Reshaping a minibinder against an MmcQ/YjbR family protein

Our target was an MmcQ/YjbR family DNA-binding protein from Alphaproteobacteria: MSDVNSIFERLKLLAVQAGLPEVEQSTHYGTPALKVGGKAFVSVKNDETIVLAVPIDEKERLIEMAPDIYFQTDHYRGWPSLPVRIDEISDDELKMRLVAAWRFRAPKKLAATYQG

We started from this 94-residue minibinder: MIERVKEKLDELIEKLKEVRKKYKDRKELVKKADELFNEAEKELGEIIKKASKEEREELMDYLNDLEIVQEAVRRSGDLELAIFNIRKMISGAQ

Predicted complex (target, then binder):
Amino acid sequence: MSDVNSIFERLKLLAVQAGLPEVEQSTHYGTPALKVGGKAFVSVKNDETIVLAVPIDEKERLIEMAPDIYFQTDHYRGWPSLPVRIDEISDDELKMRLVAAWRFRAPKKLAATYQG
Amino acid sequence: MIERVKEKLDELIEKLKEVRKKYKDRKELVKKADELFNEAEKELGEIIKKASKEEREELMDYLNDLEIVQEAVRRSGDLELAIFNIRKMISGAQ
Repeated sequence: MSDVNSIFERLKLLAVQAGLPEVEQSTHYGTPALKVGGKAFVSVKNDETIVLAVPIDEKERLIEMAPDIYFQTDHYRGWPSLPVRIDEISDDELKMRLVAAWRFRAPKKLAATYQG
Repeated sequence: MIERVKEKLDELIEKLKEVRKKYKDRKELVKKADELFNEAEKELGEIIKKASKEEREELMDYLNDLEIVQEAVRRSGDLELAIFNIRKMISGAQ
């Protein structure tokens, strides 16, 4: 079982391993968050859940593919954000999702420089 | 400065309710709502400029999320969902 601080350390480590540039350690509405260009691409909601930036049209696909990992509540309906069960997602998959979330939020010029 | 931002968001909600009641044509409704979002975003930007460096990061969360709601209205015309999401911004940031 993870706590919020250990989850945030896991996210920071994976972002470094993926070579994501210009990642800012911050908060998003009072929860630990990683940001790019001032925009949160992932935050730690609690000791079970992180919230990833995901385009609205991709959320349904992810939930269908891996409902044990990805889910939605009414709170996130209509938002390009997706809750993730942190204990169910592997580091490899989480790293891939962090790259995608970063690309989604990053300024276009910055995103174009990234080759991962 | 967060309380001032929340006050402006409350004002925007009330204006969007009036637009929802007044305009039945989707194109006209979206145009009027978009003008109100632009005004609110300008006001938030001025509040953020006056905020301390420590506060600006959190206050920018509100501005960025408001732009997300605005884009959703441009695509859907759904002011009910917009009002609901702005209320969540006000309460969820607490």

The site on the target included strand residues Ser26, Thr27, His28, Lys35 and Lys39, the loop residue Tyr29, a loop from Arg77 to Pro80, and the helical residues His75 and Arg105. The binder's third helix lay across this surface, while its fourth approached the region around the target's Trp79.

Every complex you will hear about was a model, and every binding outcome was a prediction rather than a measurement. At each step, a change was made to the parent, meaning the best design so far, and compared with it.

Step 1. E57I was a predicted loss for binding. The binder's Glu57, on helix 3, had hydrogen-bonded to the target's Ser26. Isoleucine has no polar group to offer that hydroxyl, which may explain the loss, although the variant could not be placed reliably on the target. We kept the parent.

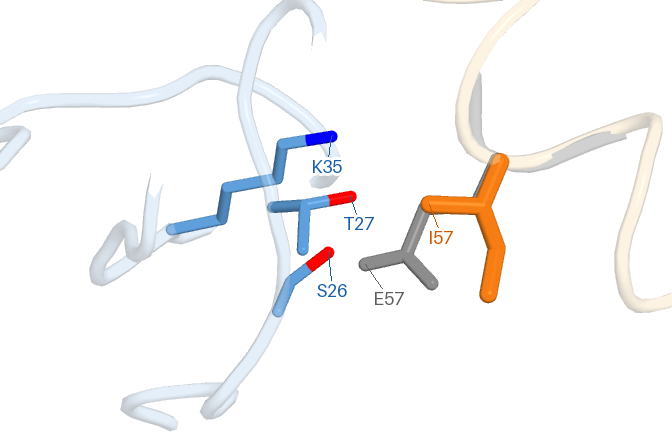
E57I, overlaid on the parent's pose near Ser26, Thr27 and Lys35, with the old side chain gray, the new one orange and target residues blue. Dashes in these pictures mark polar contacts in a single prediction; a bond that most other predictions lack is treated as absent in the text.

Step 2. N64Q had no appreciable effect on predicted binding. Asn64, on the same helix, had rested against the target's Lys39. Glutamine carries the same amide on a longer arm, but the variant's pose was too uncertain to say where it went. Asn64 stayed.

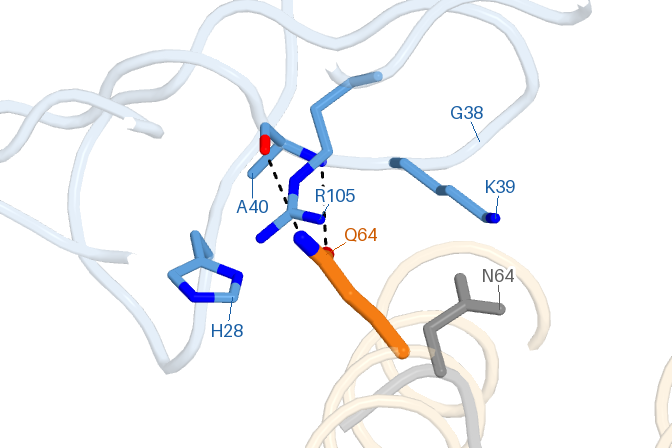
N64Q beside the target's Gly38, Lys39 and Arg105.

Step 3. With D61Y, the predicted consequence for complex formation was a loss. Asp61, on helix 3, had sat against the target's His28 and Tyr29, hydrogen-bonded with the Tyr29 backbone and formed a salt bridge with Lys35. Tyrosine removed the charge and added bulk. Either could have hurt, and no dependable pose emerged to tell us which.

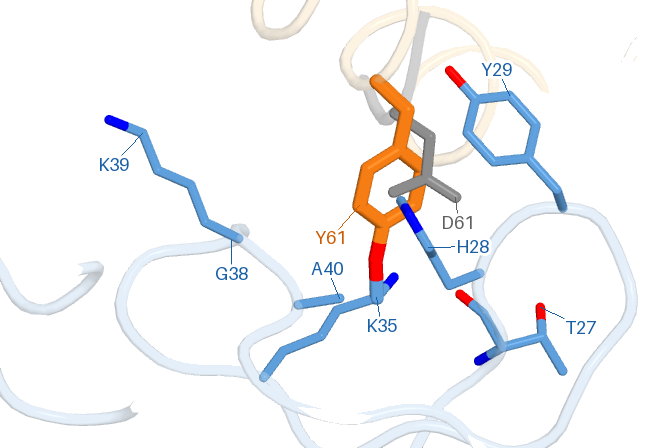
D61Y among the target's His28, Tyr29 and Lys35.

Step 4. Compared with the parent, D65N was predicted to bind worse. Asp65, a helical turn further along, had hydrogen-bonded to the target's Tyr29 and touched Trp79. Asparagine is nearly the same size, so the carboxylate itself probably mattered, perhaps as the stronger hydrogen-bond acceptor. The variant's placement was again uncertain.

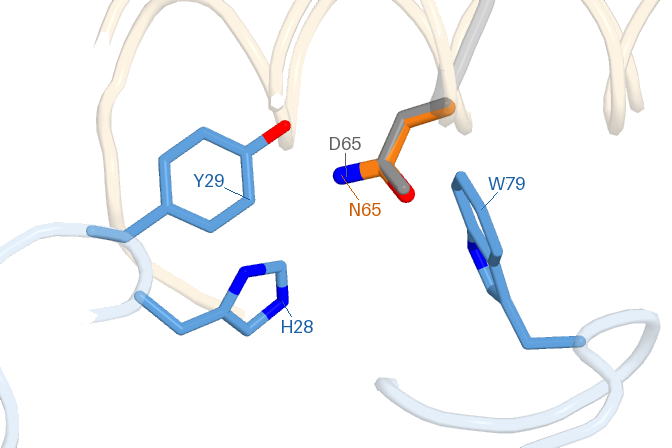
D65N, overlaid on the parent's pose near the target's His28, Tyr29 and Trp79.

Step 5. D61Q was a loss for modelled binding, also without a trustworthy pose. Glutamine can hydrogen-bond, but it cannot replace aspartate's salt bridge to the target's Lys35. Taken with the tyrosine result, this suggested that the position favored a short, negatively charged side chain. The starting design remained the parent.

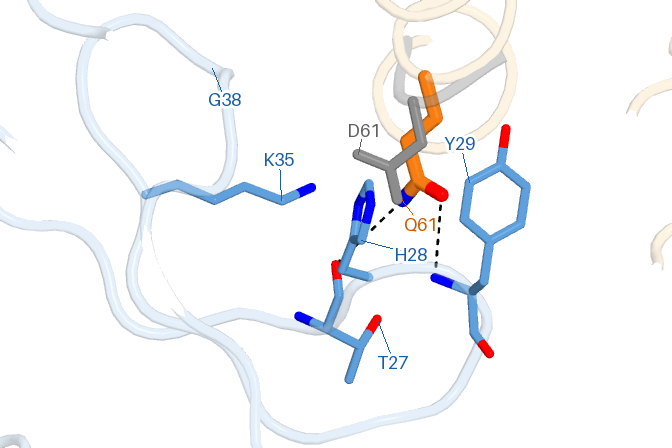
D61Q next to the target's His28, Tyr29 and Lys35.

Step 6. I68D greatly improved predicted binding. Ile68, on helix 3, had leaned on the target's Trp79, Pro80 and Arg105. Aspartate kept the tryptophan and proline contacts and formed a salt bridge with the arginine, plausibly the main benefit. Elsewhere, the binder's Arg75 paired with the target's Asp57, and the binder's Leu81 and Asn85 reached the target's Arg77, while Asp61 lost a hydrogen bond to the Tyr29 backbone. This became the parent.

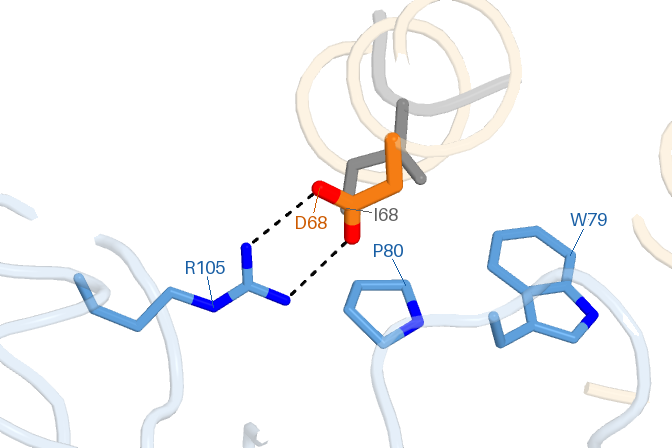
I68D with the target's Trp79, Pro80 and Arg105.

Step 7. For Q94D, the prediction was essentially no difference in complex formation. Gln94, the binder's last residue, had only grazed the target's Tyr29, His75, Tyr76 and Trp79. With aspartate there, a backbone hydrogen bond to the target's Lys45 appeared, but a flexible chain end may gain little from such a contact. We kept glutamine.

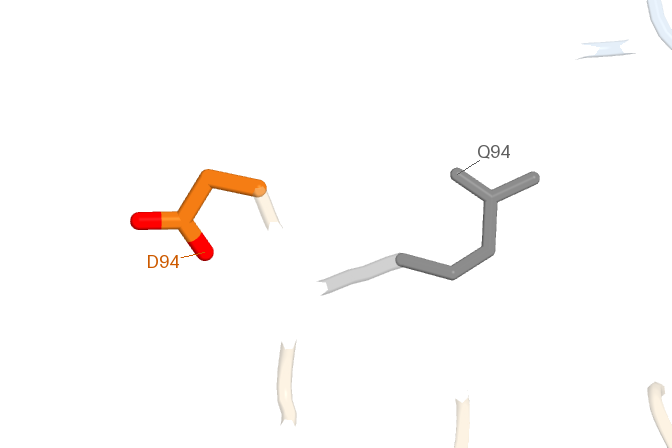
Q94D, with the old binder overlaid on the new pose and no target residue close enough to draw.

Step 8. Against the parent, E57S was expected to bind about equally well. In this parent, Glu57 had hydrogen-bonded to the target's Ser26 and formed a salt bridge with Lys35. The shorter serine hardly reached either, so those glutamate contacts were apparently dispensable. The change was not carried forward.

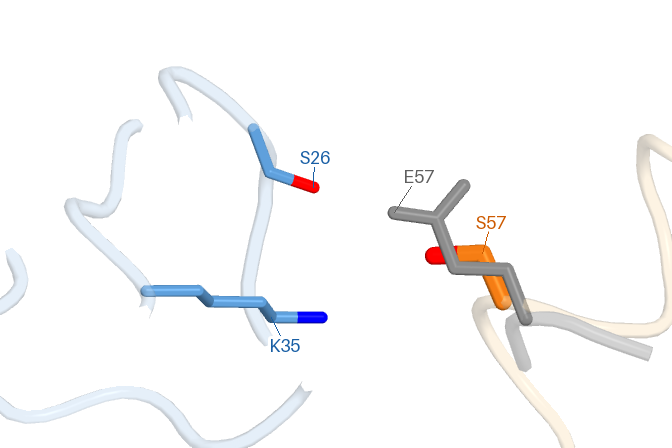
E57S near the target's Ser26 and Lys35.

Step 9. K88I was neutral for predicted binding. Lys88, on helix 4, had hydrogen-bonded to the backbone of the target's His75, whereas isoleucine simply lay against that histidine. A nonpolar contact seemed to serve about as well as the polar one, and lysine stayed.

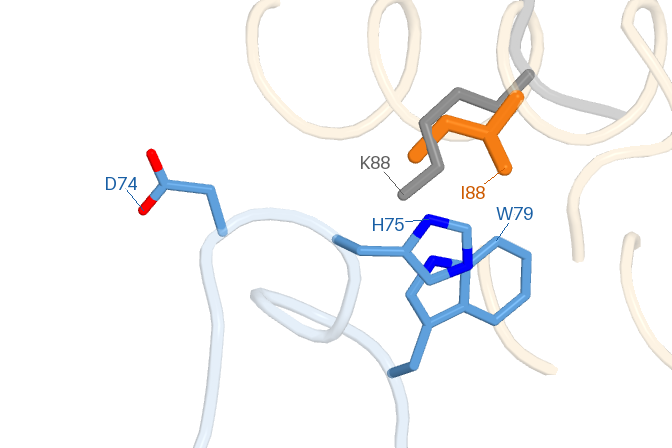
K88I alongside the target's Asp74, His75 and Trp79.

Step 10. E58L improved binding in the model. Glu58, on helix 3, had made no steady contact with the target. Leucine settled against the target's Tyr29, and Asp61 regained backbone hydrogen bonding with that same tyrosine. Covering the ring with a hydrophobic side chain probably steadied this part of the interface. We carried Leu58 forward with Asp68.

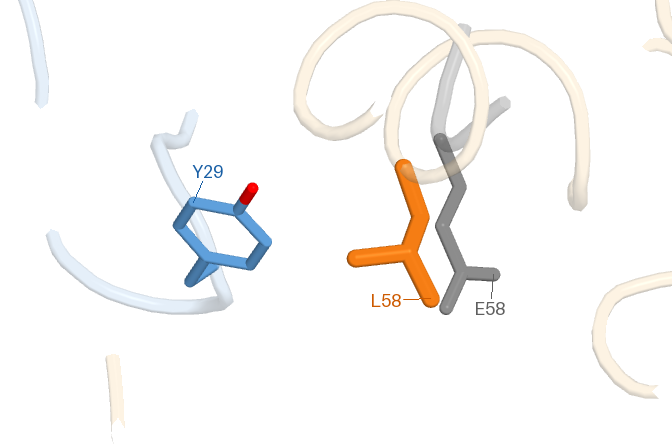
E58L and the target's Tyr29.

Step 11. For Y62R, the computed effect on complex formation was a loss. The binder's Tyr62, on helix 3, had rested against the target's Tyr29, and arginine did too. Glu57 even picked up a salt bridge with the target's Lys35, and Gln94 touched Trp79. The contacts alone did not explain the loss, though a flexible, charged chain may suit Tyr29 less well than a ring.

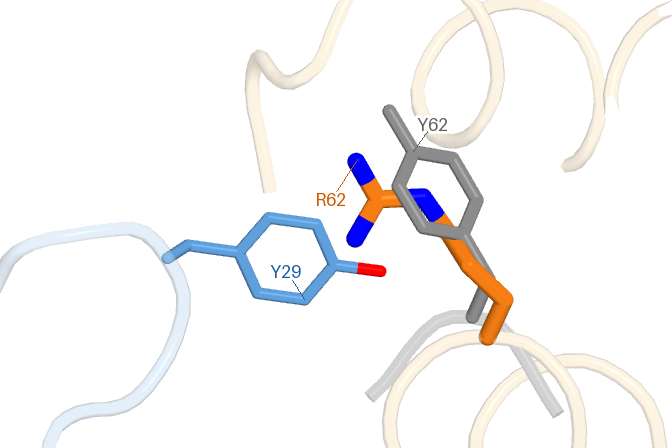
Y62R beside the target's Tyr29.

Step 12. Relative to the parent, Q94T was predicted to bind much the same. Here the terminal glutamine had touched the target's Tyr29 and made a backbone hydrogen bond with His75. Threonine retained only the tyrosine contact, again suggesting that the tail contributed little. The parent stood.

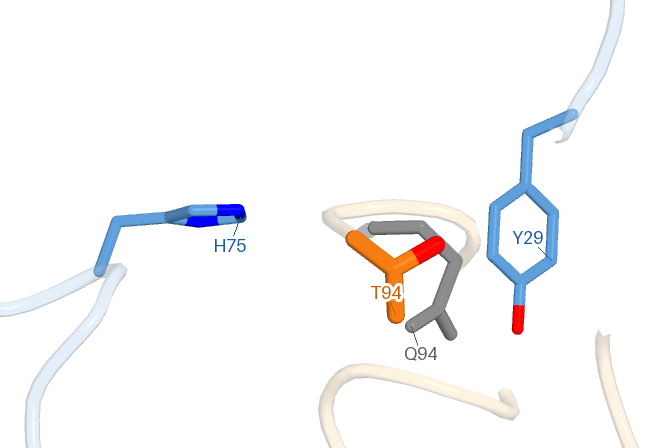
Q94T with the target's Tyr29 and His75.

Step 13. E57N was a predicted gain for binding. In this parent, Glu57 had hydrogen-bonded only to the target's Ser26. Asparagine kept that bond and added others to Lys35 and to Thr27, including its backbone. An amide both donates and accepts hydrogen bonds, and this one apparently fitted the strand in a way that isoleucine, serine and glutamate could not. Asn57 joined the parent.

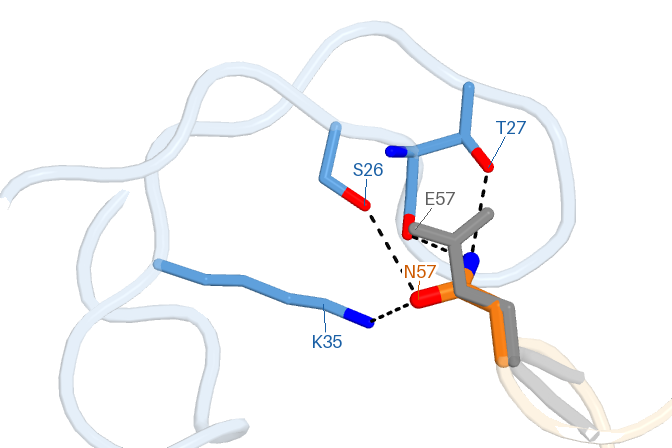
E57N among the target's Ser26, Thr27 and Lys35.

Step 14. D68I sharply weakened predicted binding. The restored isoleucine still touched the target's Trp79, Pro80 and Arg105, but the salt bridge to the arginine was gone. A new backbone hydrogen bond from the binder's Ala93 to the target's His75 did not compensate. This reversal supported the charge-pairing explanation from step 6, and we kept aspartate.

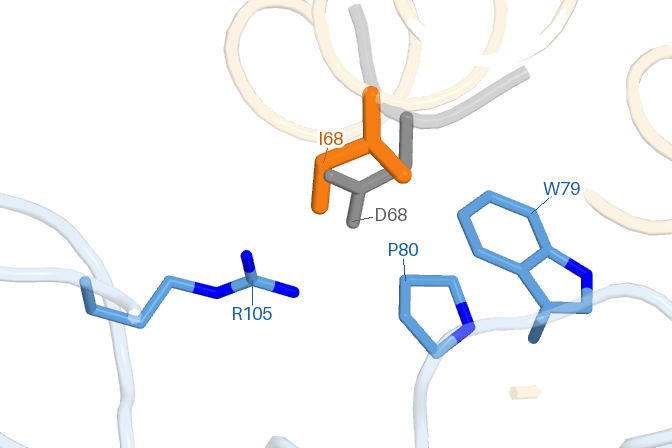
D68I facing the target's Trp79, Pro80 and Arg105.

Step 15. With Y62S, complex formation was predicted to suffer. The binder's tyrosine ring no longer lay against the target's Tyr29, and serine offered only a backbone hydrogen bond to that residue. The lost aromatic surface was the likely cost, consistent with the arginine result. Tyr62 stayed.

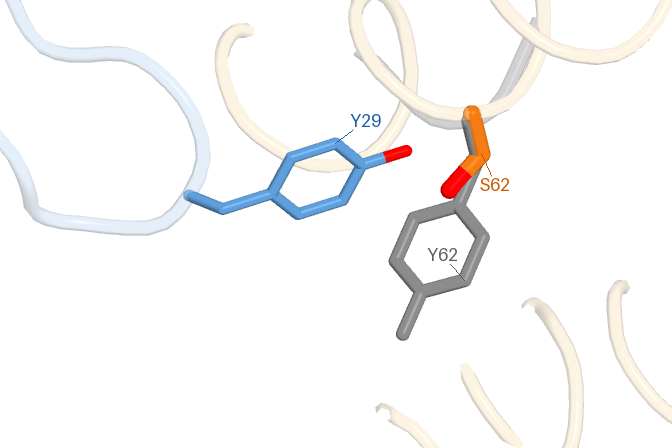
Y62S near the target's Tyr29.

Step 16. Next to the parent, M89L was computed to bind about as well. Met89, on helix 4, had nestled against the target's Trp79, and leucine did likewise, while the binder's Ala93 gained a backbone hydrogen bond to His75. Either hydrophobic side chain seemed adequate, so methionine remained.

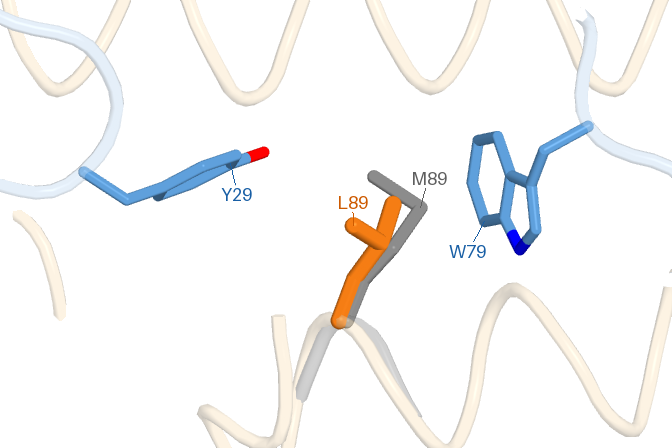
M89L with the target's Tyr29 and Trp79.

Step 17. Y62F was binding-neutral in the prediction. Phenylalanine met the target's Tyr29 as tyrosine had. Since arginine and serine had both fared worse, we inferred that the ring mattered and its hydroxyl did not. The parent was retained.

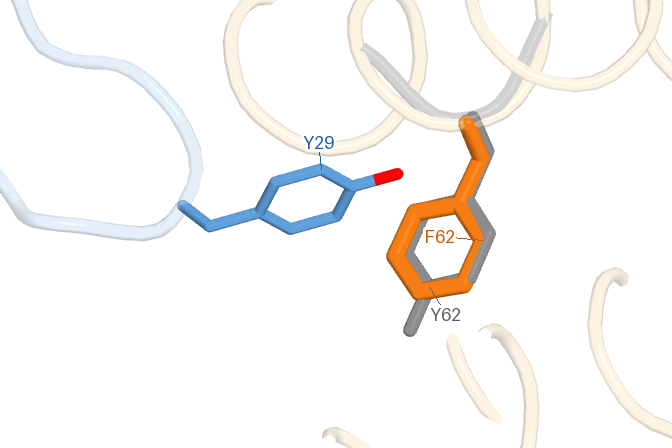
Y62F against the target's Tyr29.

The best design carried E57N+E58L+I68D and was predicted to bind far better than the start, with a confidently modelled interface: MIERVKEKLDELIEKLKEVRKKYKDRKELVKKADELFNEAEKELGEIIKKASKEERNLLMDYLNDLEDVQEAVRRSGDLELAIFNIRKMISGAQ

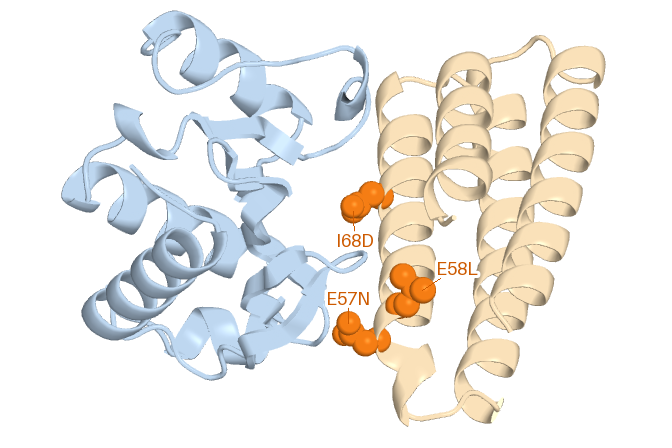
The whole final complex, with the target pale blue, the binder pale orange and the side chains that differ from the start as orange spheres.

So what did this target want from a binder? Above all, the predictions favored an aspartate at binder position 68, opposite the target's Arg105. Along the same helix, they favored Asp61 against Lys35, Asp65 against Tyr29, and Asn57 hydrogen-bonding with Ser26, Thr27 and Lys35. The target's Tyr29 was best served by hydrophobic company, namely leucine at 58 and an aromatic ring at 62.

In the final model, the binder's Val69, Asn85 and Met89 also gathered around the target's Trp79, and Glu67 paired with Lys39, although of these only Met89 was varied. Binder positions 64, 88, 89 and 94 tolerated the substitutions tried. The predictions argued against isoleucine at 57 or 68, against replacing the aspartates at 61 and 65 with uncharged residues, and against giving up the ring at 62.